User: The target is the C-terminal domain-containing protein of the bacterial ATP-dependent DNA helicase RecG, or one domain of it: MIKTIYQDKYNPNKTWEVTSMSHGFYLKQFICNKQFGRGLRTTREYIKSIGILDMKIITRWEEPER

The starting antibody Fv is: VH: QVQLVQSGAEVKKPGASVKVSCRASGYTITKYLIHWVRQAPGQGLEWMGWSLQELNYKNYTQKFQGRVTLTTDTSINTAYMELSRLRPDDTAVYYCARQGWDPDDDDAMDPWGQGTLVTVSS VL: QSVLTQPPSASGSPGQSVTISCTGTSNGLGQHVEVSWYQHHPGKAPKLMIYEDSKRASGVPDRFSGSKSGNTASLTVSGLQAEDEADYYCNSQLFDLQWVFGGGTKLTVL

Predicted complex (target, then binder):
């Protein structure tokens, strides 16, 4: 699975974590480096539709799936 | 018991401002979202915005940006919503509501305040 | 207009079941991850009935149930009673930490 942290385009205190897995996508949002709410199981289409994929990438890495 | 108690009904003229209070008991208001939701006569519920004092964070619909101010007085466990440049179509019942934001305390809006009627007329 | 679409009204007789739908727009797939339902009697505060699509809030009778399939959430009220006559709203979180209510459904008990 691939994890990518995006810097929110409008809010400097907000970041997005997108996890790409073989069975779908998982989205988390962070405010002041604290996770806001539960992660959301979602689709690439939704993530693209809200503009996250166009945001600045802070970091990206790969973890094994189990 | 967790409870939200709002200030009483208000009558305002167009162009004025109104400040509605929402006092929390049974929990610390700074730890949870406070949503503001209104209902105009004959209309549905309309979400206006929220504040979270712990993170000093606020959010509003585009419709209310520039007219709504959300503040919190932690010494009396009370949140406030101020709506400025009032128009007759701002006549509504205004509600506050609590919501958790921690990953382990992720719920919906519960409880709600009893509502505050704001009437805007000449 | 509302991003969440509900029928404006629904009705049933005592003891029957009624289902209220809540449909998101085609571009709002994440808008349907989790839906909550609120009951609103005129003159009272709204009351949380269902959260996380199907979980009943504390004190809500089991004749209220929620479900979601694809882009549509549903609230079902079985064993309909006169006190169930109210407005019902679906609610979901949008991107950018905003919330939206459906237009509401007036449930009439005949």

Where do they meet?

Model: Every structure and binding effect here is predicted, not measured. Numbering runs sequentially along each chain; residues marked heavy or light are the antibody's, and the rest are the target's.

The site centres on a target loop, where Phe36 meets heavy Leu33, Trp50 and Trp101 and light Leu97. Nearby, Ile31 touches heavy Leu55 and Tyr57, while Lys14, Lys34 and Arg38 pair with acidic antibody residues. This design is our first reference.

User: Is heavy Leu33Arg with light Gly28Asp, Gly30Ser and Glu34Gly predicted to be the better binder?

Model: No, far worse, and no reliable pose emerges. Plausibly, arginine is ill suited to leucine's place against target Phe36, and glycine cannot replace glutamate's salt bridge to Arg38.

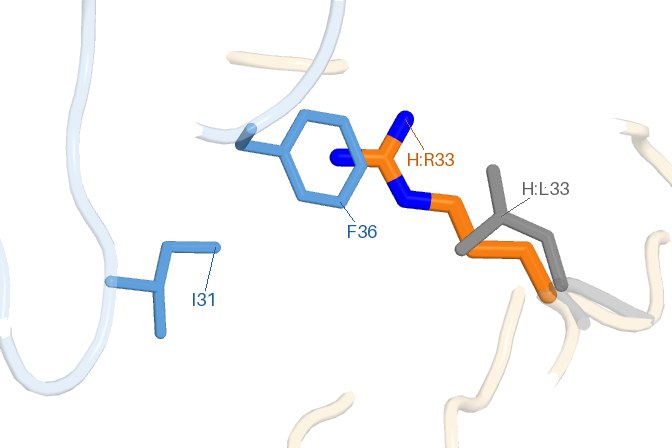
Heavy Leu33Arg near target Ile31 and Phe36, overlaid on the earlier pose, with old side chain gray, new orange and target blue. The close-ups each come from a single predicted structure, whose polar contacts are dashed; the text follows the consensus of the predictions, so the two can differ.

User: True or false: heavy Glu54Asp and Tyr57His with light Leu29Pro and Asp96Glu would outperform the reference.

Model: False, it is predicted to underperform. The shorter heavy Asp54 loses target Lys34, heavy His57 loses the hydrogen bond to Asn11, and light Glu96 only grazes its former partner Lys14. Keeping a charge need not keep a salt bridge.

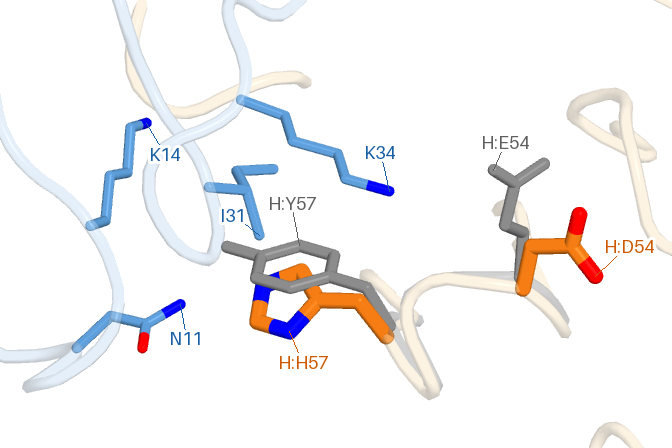
Heavy Tyr57His and Glu54Asp with target Asn11, Lys14, Ile31 and Lys34.

User: Label heavy Pro103Ser with light Gly30Arg and Val33Thr as gain, loss or neutral.

Model: A predicted loss. Heavy Pro103 rests against target Gln35 and Gly37, which serine merely brushes, and heavy Asp106 lets go of Arg38. Light Thr33 still meets Leu40.

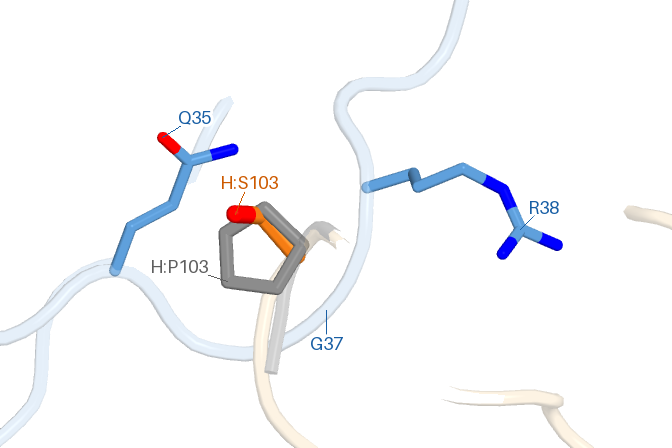
Heavy Pro103Ser with target Gln35, Gly37 and Arg38.

User: Should light Asn27Tyr, Gly30Ile, Val33Tyr and Gln93Arg go into affinity maturation?

Model: Yes, they are predicted to boost binding, and this becomes the reference. Light Arg93 hydrogen-bonds to target Gln29, which glutamine only skims, and light Tyr33 keeps Leu40. Light His32 gains Leu40, while light Phe95 gains Trp16 and a backbone hydrogen bond to Gln29. Together these may outweigh losing heavy Asp106's bridge to Arg38.

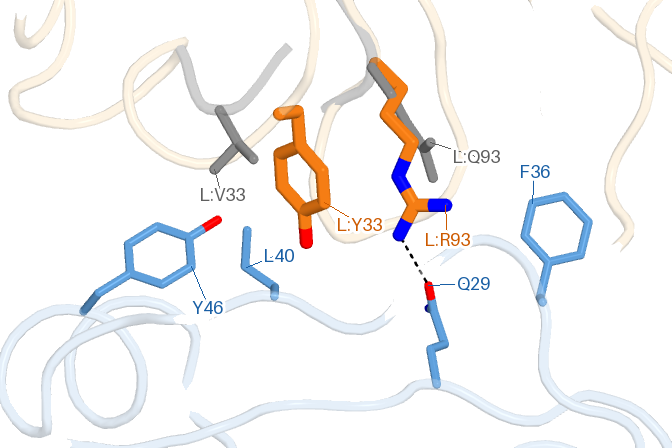
Light Val33Tyr and Gln93Arg with target Gln29, Phe36, Leu40 and Tyr46, the old binder overlaid on the new pose.

User: Do heavy Leu55Ser and Tyr57His with light Glu34Asp reduce binding?

Model: Yes, sharply, in the prediction. Small, polar heavy Ser55 gives up leucine's packing on target Ile31, heavy His57 loses Asn11, and light Arg93 loses Gln29. Light Asp34 keeps the Arg38 bridge, so the heavy substitutions seem likelier causes.

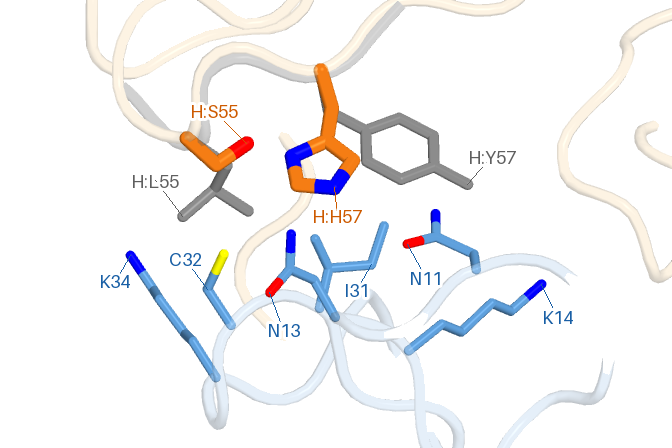
Heavy Tyr57His and Leu55Ser with target Asn11, Asn13, Ile31 and Cys32.

User: Is heavy Leu55Phe and Asp106Leu with light Tyr33Phe predicted to bind better?

Model: No, worse. Heavy Phe55 spreads from target Ile31 onto Cys32 and Lys34, and light Phe33 keeps Leu40, but light Arg93 and Phe95 lose their hydrogen bonds to Gln29. Added bulk may shift the fit.

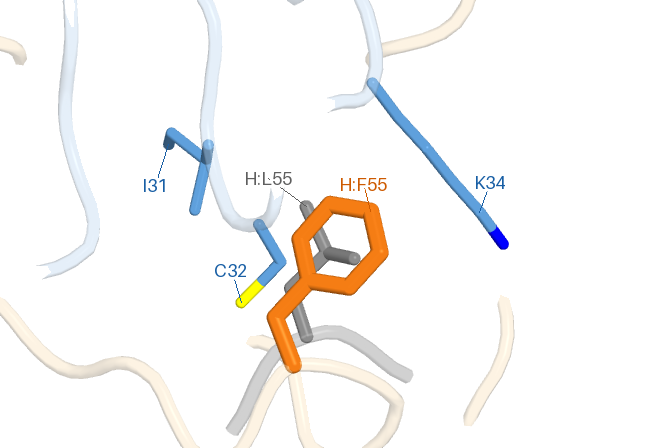
Heavy Leu55Phe with target Ile31, Cys32 and Lys34.

User: True or false: heavy Glu54Arg with light Glu34Trp and Arg93His would beat the reference.

Model: False, it is expected to fall far short. Heavy Arg54 puts a positive charge beside target Lys34, light Trp34 forfeits the Arg38 bridge, and light His93 no longer holds Gln29.

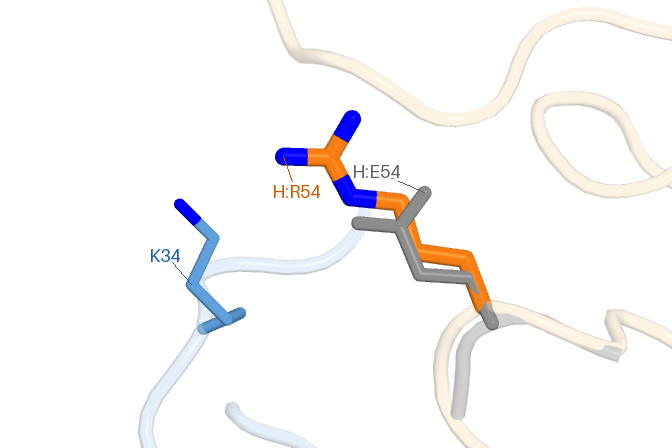
Heavy Glu54Arg with target Lys34.

User: Gain, loss or neutral: heavy Leu33Phe and Asp106Asn with light Arg93Gly and Leu97Phe?

Model: A large predicted loss, without a trustworthy pose. Both leucines lie against target Phe36, so two added rings may crowd it, and glycine removes the side chain bonding to Gln29.

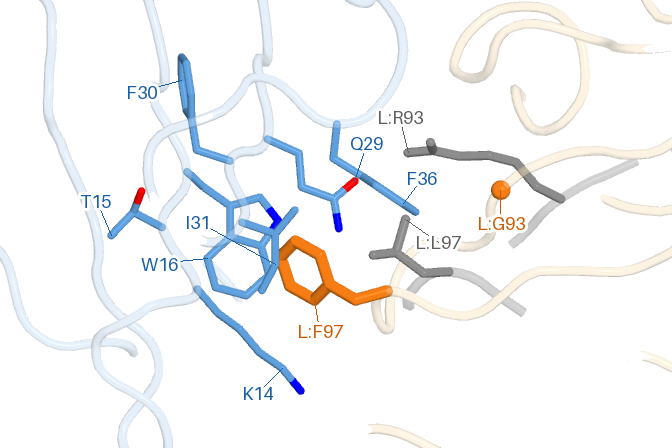
Light Leu97Phe and Arg93Gly with target Gln29, Ile31 and Phe36.

User: Should heavy Leu33Ile, Leu55Val and Asp106Tyr go forward?

Model: They are optional: predicted binding is about the same, so the reference stays. Heavy Ile33 and Val55 preserve hydrophobic contact with target Phe36 and Ile31. Heavy Tyr106 gains Gly37 and Arg38, while heavy Tyr57 loses its bond to Asn11.

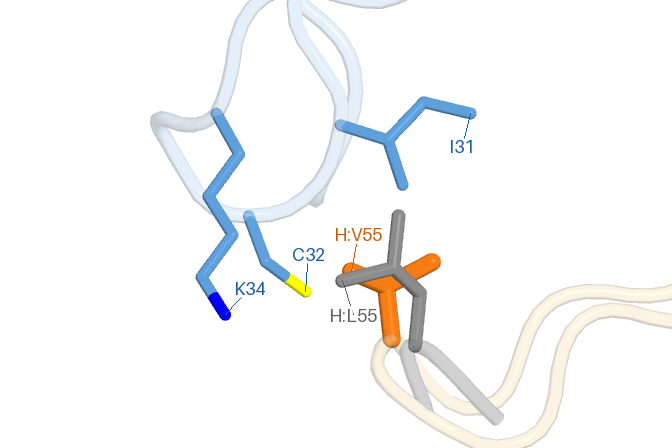
Heavy Leu55Val with target Ile31, Cys32 and Lys34.

User: Does heavy Leu55Ile with light Leu29Ile, Glu34Asp and Arg93Gln reduce binding?

Model: Yes, it is predicted to. Heavy Ile55 and light Asp34 keep target Ile31 and Arg38. The visible cost is at Gln29, where light Gln93 seems too short to reproduce arginine's hydrogen bond.

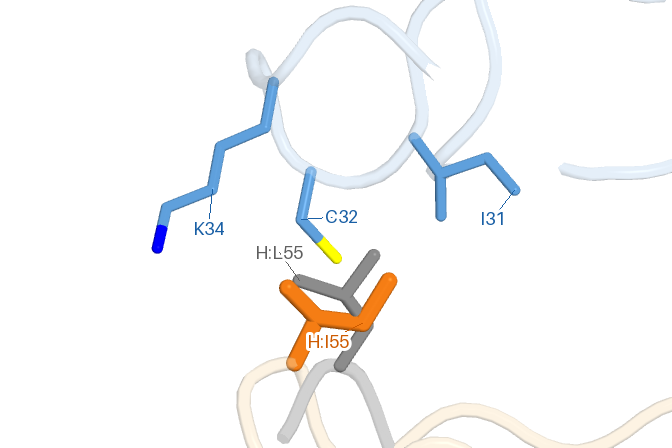
Heavy Leu55Ile with target Ile31, Cys32 and Lys34.

User: Is heavy Asp102Lys with light His32Tyr and Glu34Asp predicted to be the better binder?

Model: Yes, and it becomes the reference. Light Tyr32 lays a larger ring across target Leu40, Thr42 and Tyr46, though without histidine's hydrogen bond to Thr42, and light Tyr33 gains a hydrogen bond to Tyr46. Light Asp34 retains Arg38, and heavy Lys102 just grazes Gly37. Better coverage around Leu40 may explain the gain.

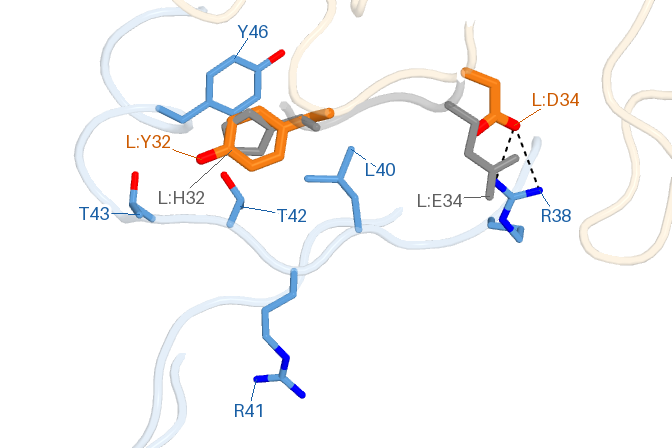
Light His32Tyr and Glu34Asp with target Arg38, Leu40, Thr42 and Tyr46.

User: True or false: heavy Leu33Pro with light Tyr33Phe and Phe95Val would outperform the reference.

Model: False, it is predicted to do far worse. Heavy Pro33 nearly loses target Phe36, and light Phe33 lacks the hydroxyl that bonds to Tyr46. Light Val95 still meets Trp16 and Ile50, with a smaller side chain.

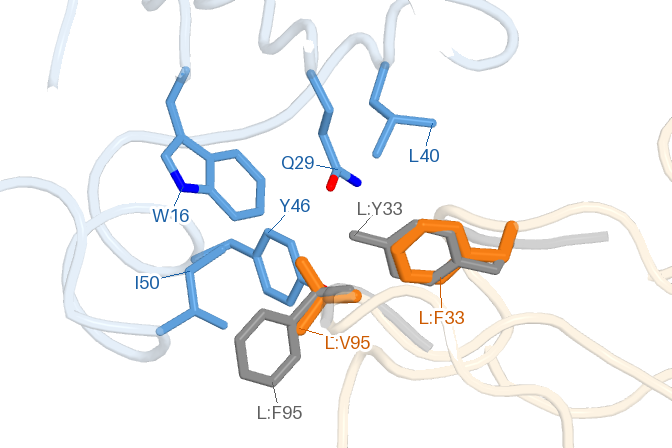
Light Phe95Val and Tyr33Phe with target Trp16, Gln29, Leu40, Tyr46 and Ile50.

User: How would you label heavy Pro103Val with light Tyr32Asp and Trp99Leu?

Model: A large predicted loss. Light Asp32 abandons most of tyrosine's packing, and light Leu99 loses tryptophan's contact with target Phe36. Heavy Val103 trades Gly37 for a backbone hydrogen bond to Arg38, apparently too little to offset two missing rings.

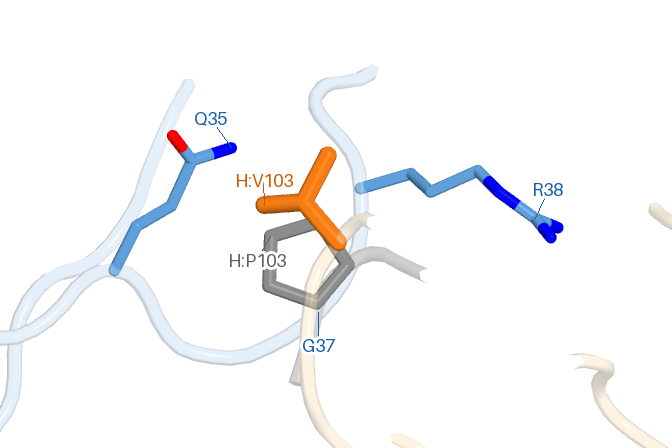
Heavy Pro103Val with target Gln35, Gly37 and Arg38.

User: Should heavy Gln53Glu with light Tyr27Asn and Leu29Ile go into affinity maturation?

Model: Yes, predicted binding improves, making this the reference. The contacts do not explain why: the restored light Asn27 only brushes target Tyr46, the other two make no lasting contact, and light Leu97 loses Gln29 and Ile31.

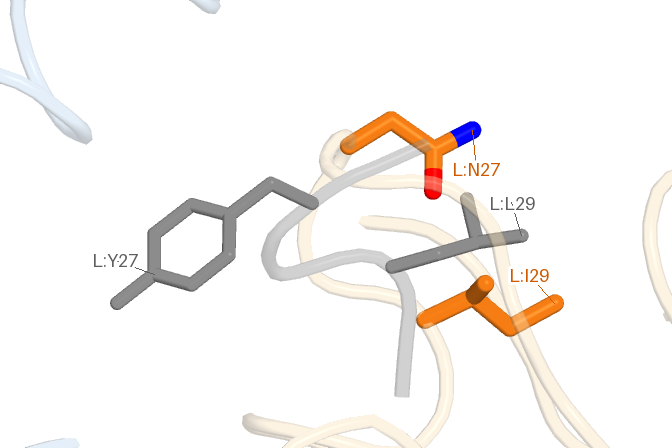
Light Tyr27Asn and Leu29Ile, the old binder overlaid on the new pose, with no target residue near enough to draw.

User: Do heavy Leu33Ile and Leu55Val with light Tyr32His reduce binding?

Model: Yes, according to the prediction. Light His32 keeps the hydrogen bond to target Thr42 that tyrosine now makes, but loses the packing there, and heavy Val55 swaps Lys34 for Cys32. Both heavy substitutions appear in the earlier tie, which casts suspicion on histidine without isolating it.

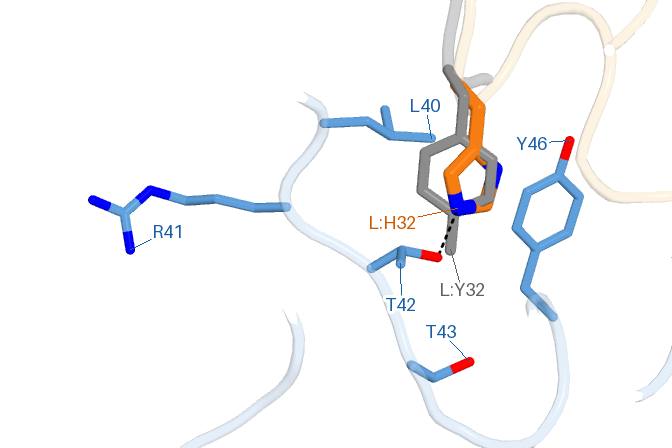
Light Tyr32His with target Leu40, Thr42 and Tyr46.

User: Is heavy Glu53Gln with light Tyr32His, Asp34Glu and Arg93Gln predicted to bind better?

Model: No, worse. All four restore starting residues. Light His32 and Glu34 keep their partners, but light Gln93 loses the bond to target Gln29 and light Phe95 leaves Trp16, which may account for the drop.

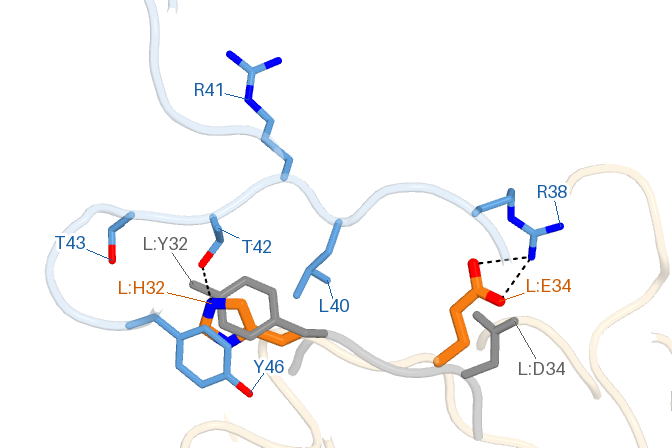
Light Tyr32His and Asp34Glu with target Arg38, Leu40, Thr42 and Tyr46.

User: True or false: heavy Leu55Ala with light Asn27Gln and Phe95Leu would beat the reference.

Model: False, it is predicted to trail badly. Heavy Ala55 hardly reaches target Ile31. Light Leu95 keeps Trp16 and Ile50, but both hydrogen bonds to Gln29 vanish, as does light Tyr32's to Thr42.

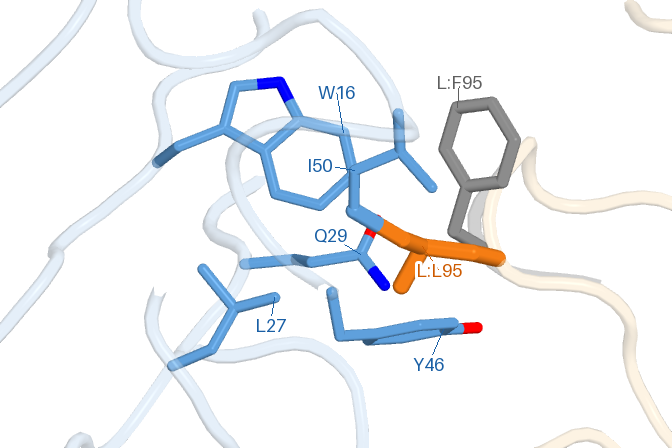
Light Phe95Leu with target Trp16, Gln29 and Ile50.

User: Which design is best overall?

Model: It carries heavy Gln53Glu and Asp102Lys with light Leu29Ile, Gly30Ile, His32Tyr, Val33Tyr, Glu34Asp and Gln93Arg. Its modelled interface is confident, and its predicted binding is far better than the starting design's: VH: QVQLVQSGAEVKKPGASVKVSCRASGYTITKYLIHWVRQAPGQGLEWMGWSLEELNYKNYTQKFQGRVTLTTDTSINTAYMELSRLRPDDTAVYYCARQGWKPDDDDAMDPWGQGTLVTVSS VL: QSVLTQPPSASGSPGQSVTISCTGTSNGIIQYYDVSWYQHHPGKAPKLMIYEDSKRASGVPDRFSGSKSGNTASLTVSGLQAEDEADYYCNSRLFDLQWVFGGGTKLTVL

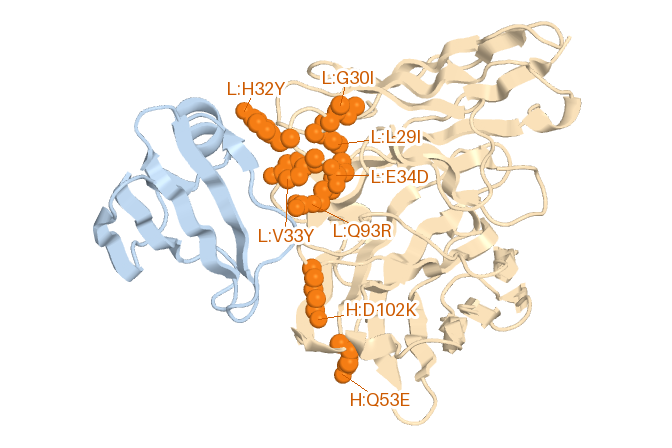
The final complex, with target pale blue, binder pale orange and side chains changed from the start as orange spheres.

User: What does this target want from a binder?

Model: Substitutions come in groups, so individual preferences are inferred. The predictions favor enclosing target Phe36 with heavy Leu33, Trp50 and Trp101 and light Leu97 and Trp99, with heavy Pro103 against the same loop. Ile31 suits a medium aliphatic side chain at heavy 55, beside heavy Tyr57.

They also favor tyrosines at light 32 and 33 over Leu40, Thr42 and Tyr46, light Phe95 against Trp16 and Ile50, and light Arg93 reaching Gln29. Arg38 calls for acidic partners at light 34 and 52.

They argue against crowding or uncovering Phe36, serine or alanine at heavy 55, positive charge beside Lys34, and losing the Arg38 salt bridge at light 34 or the hydrogen bonds to Gln29.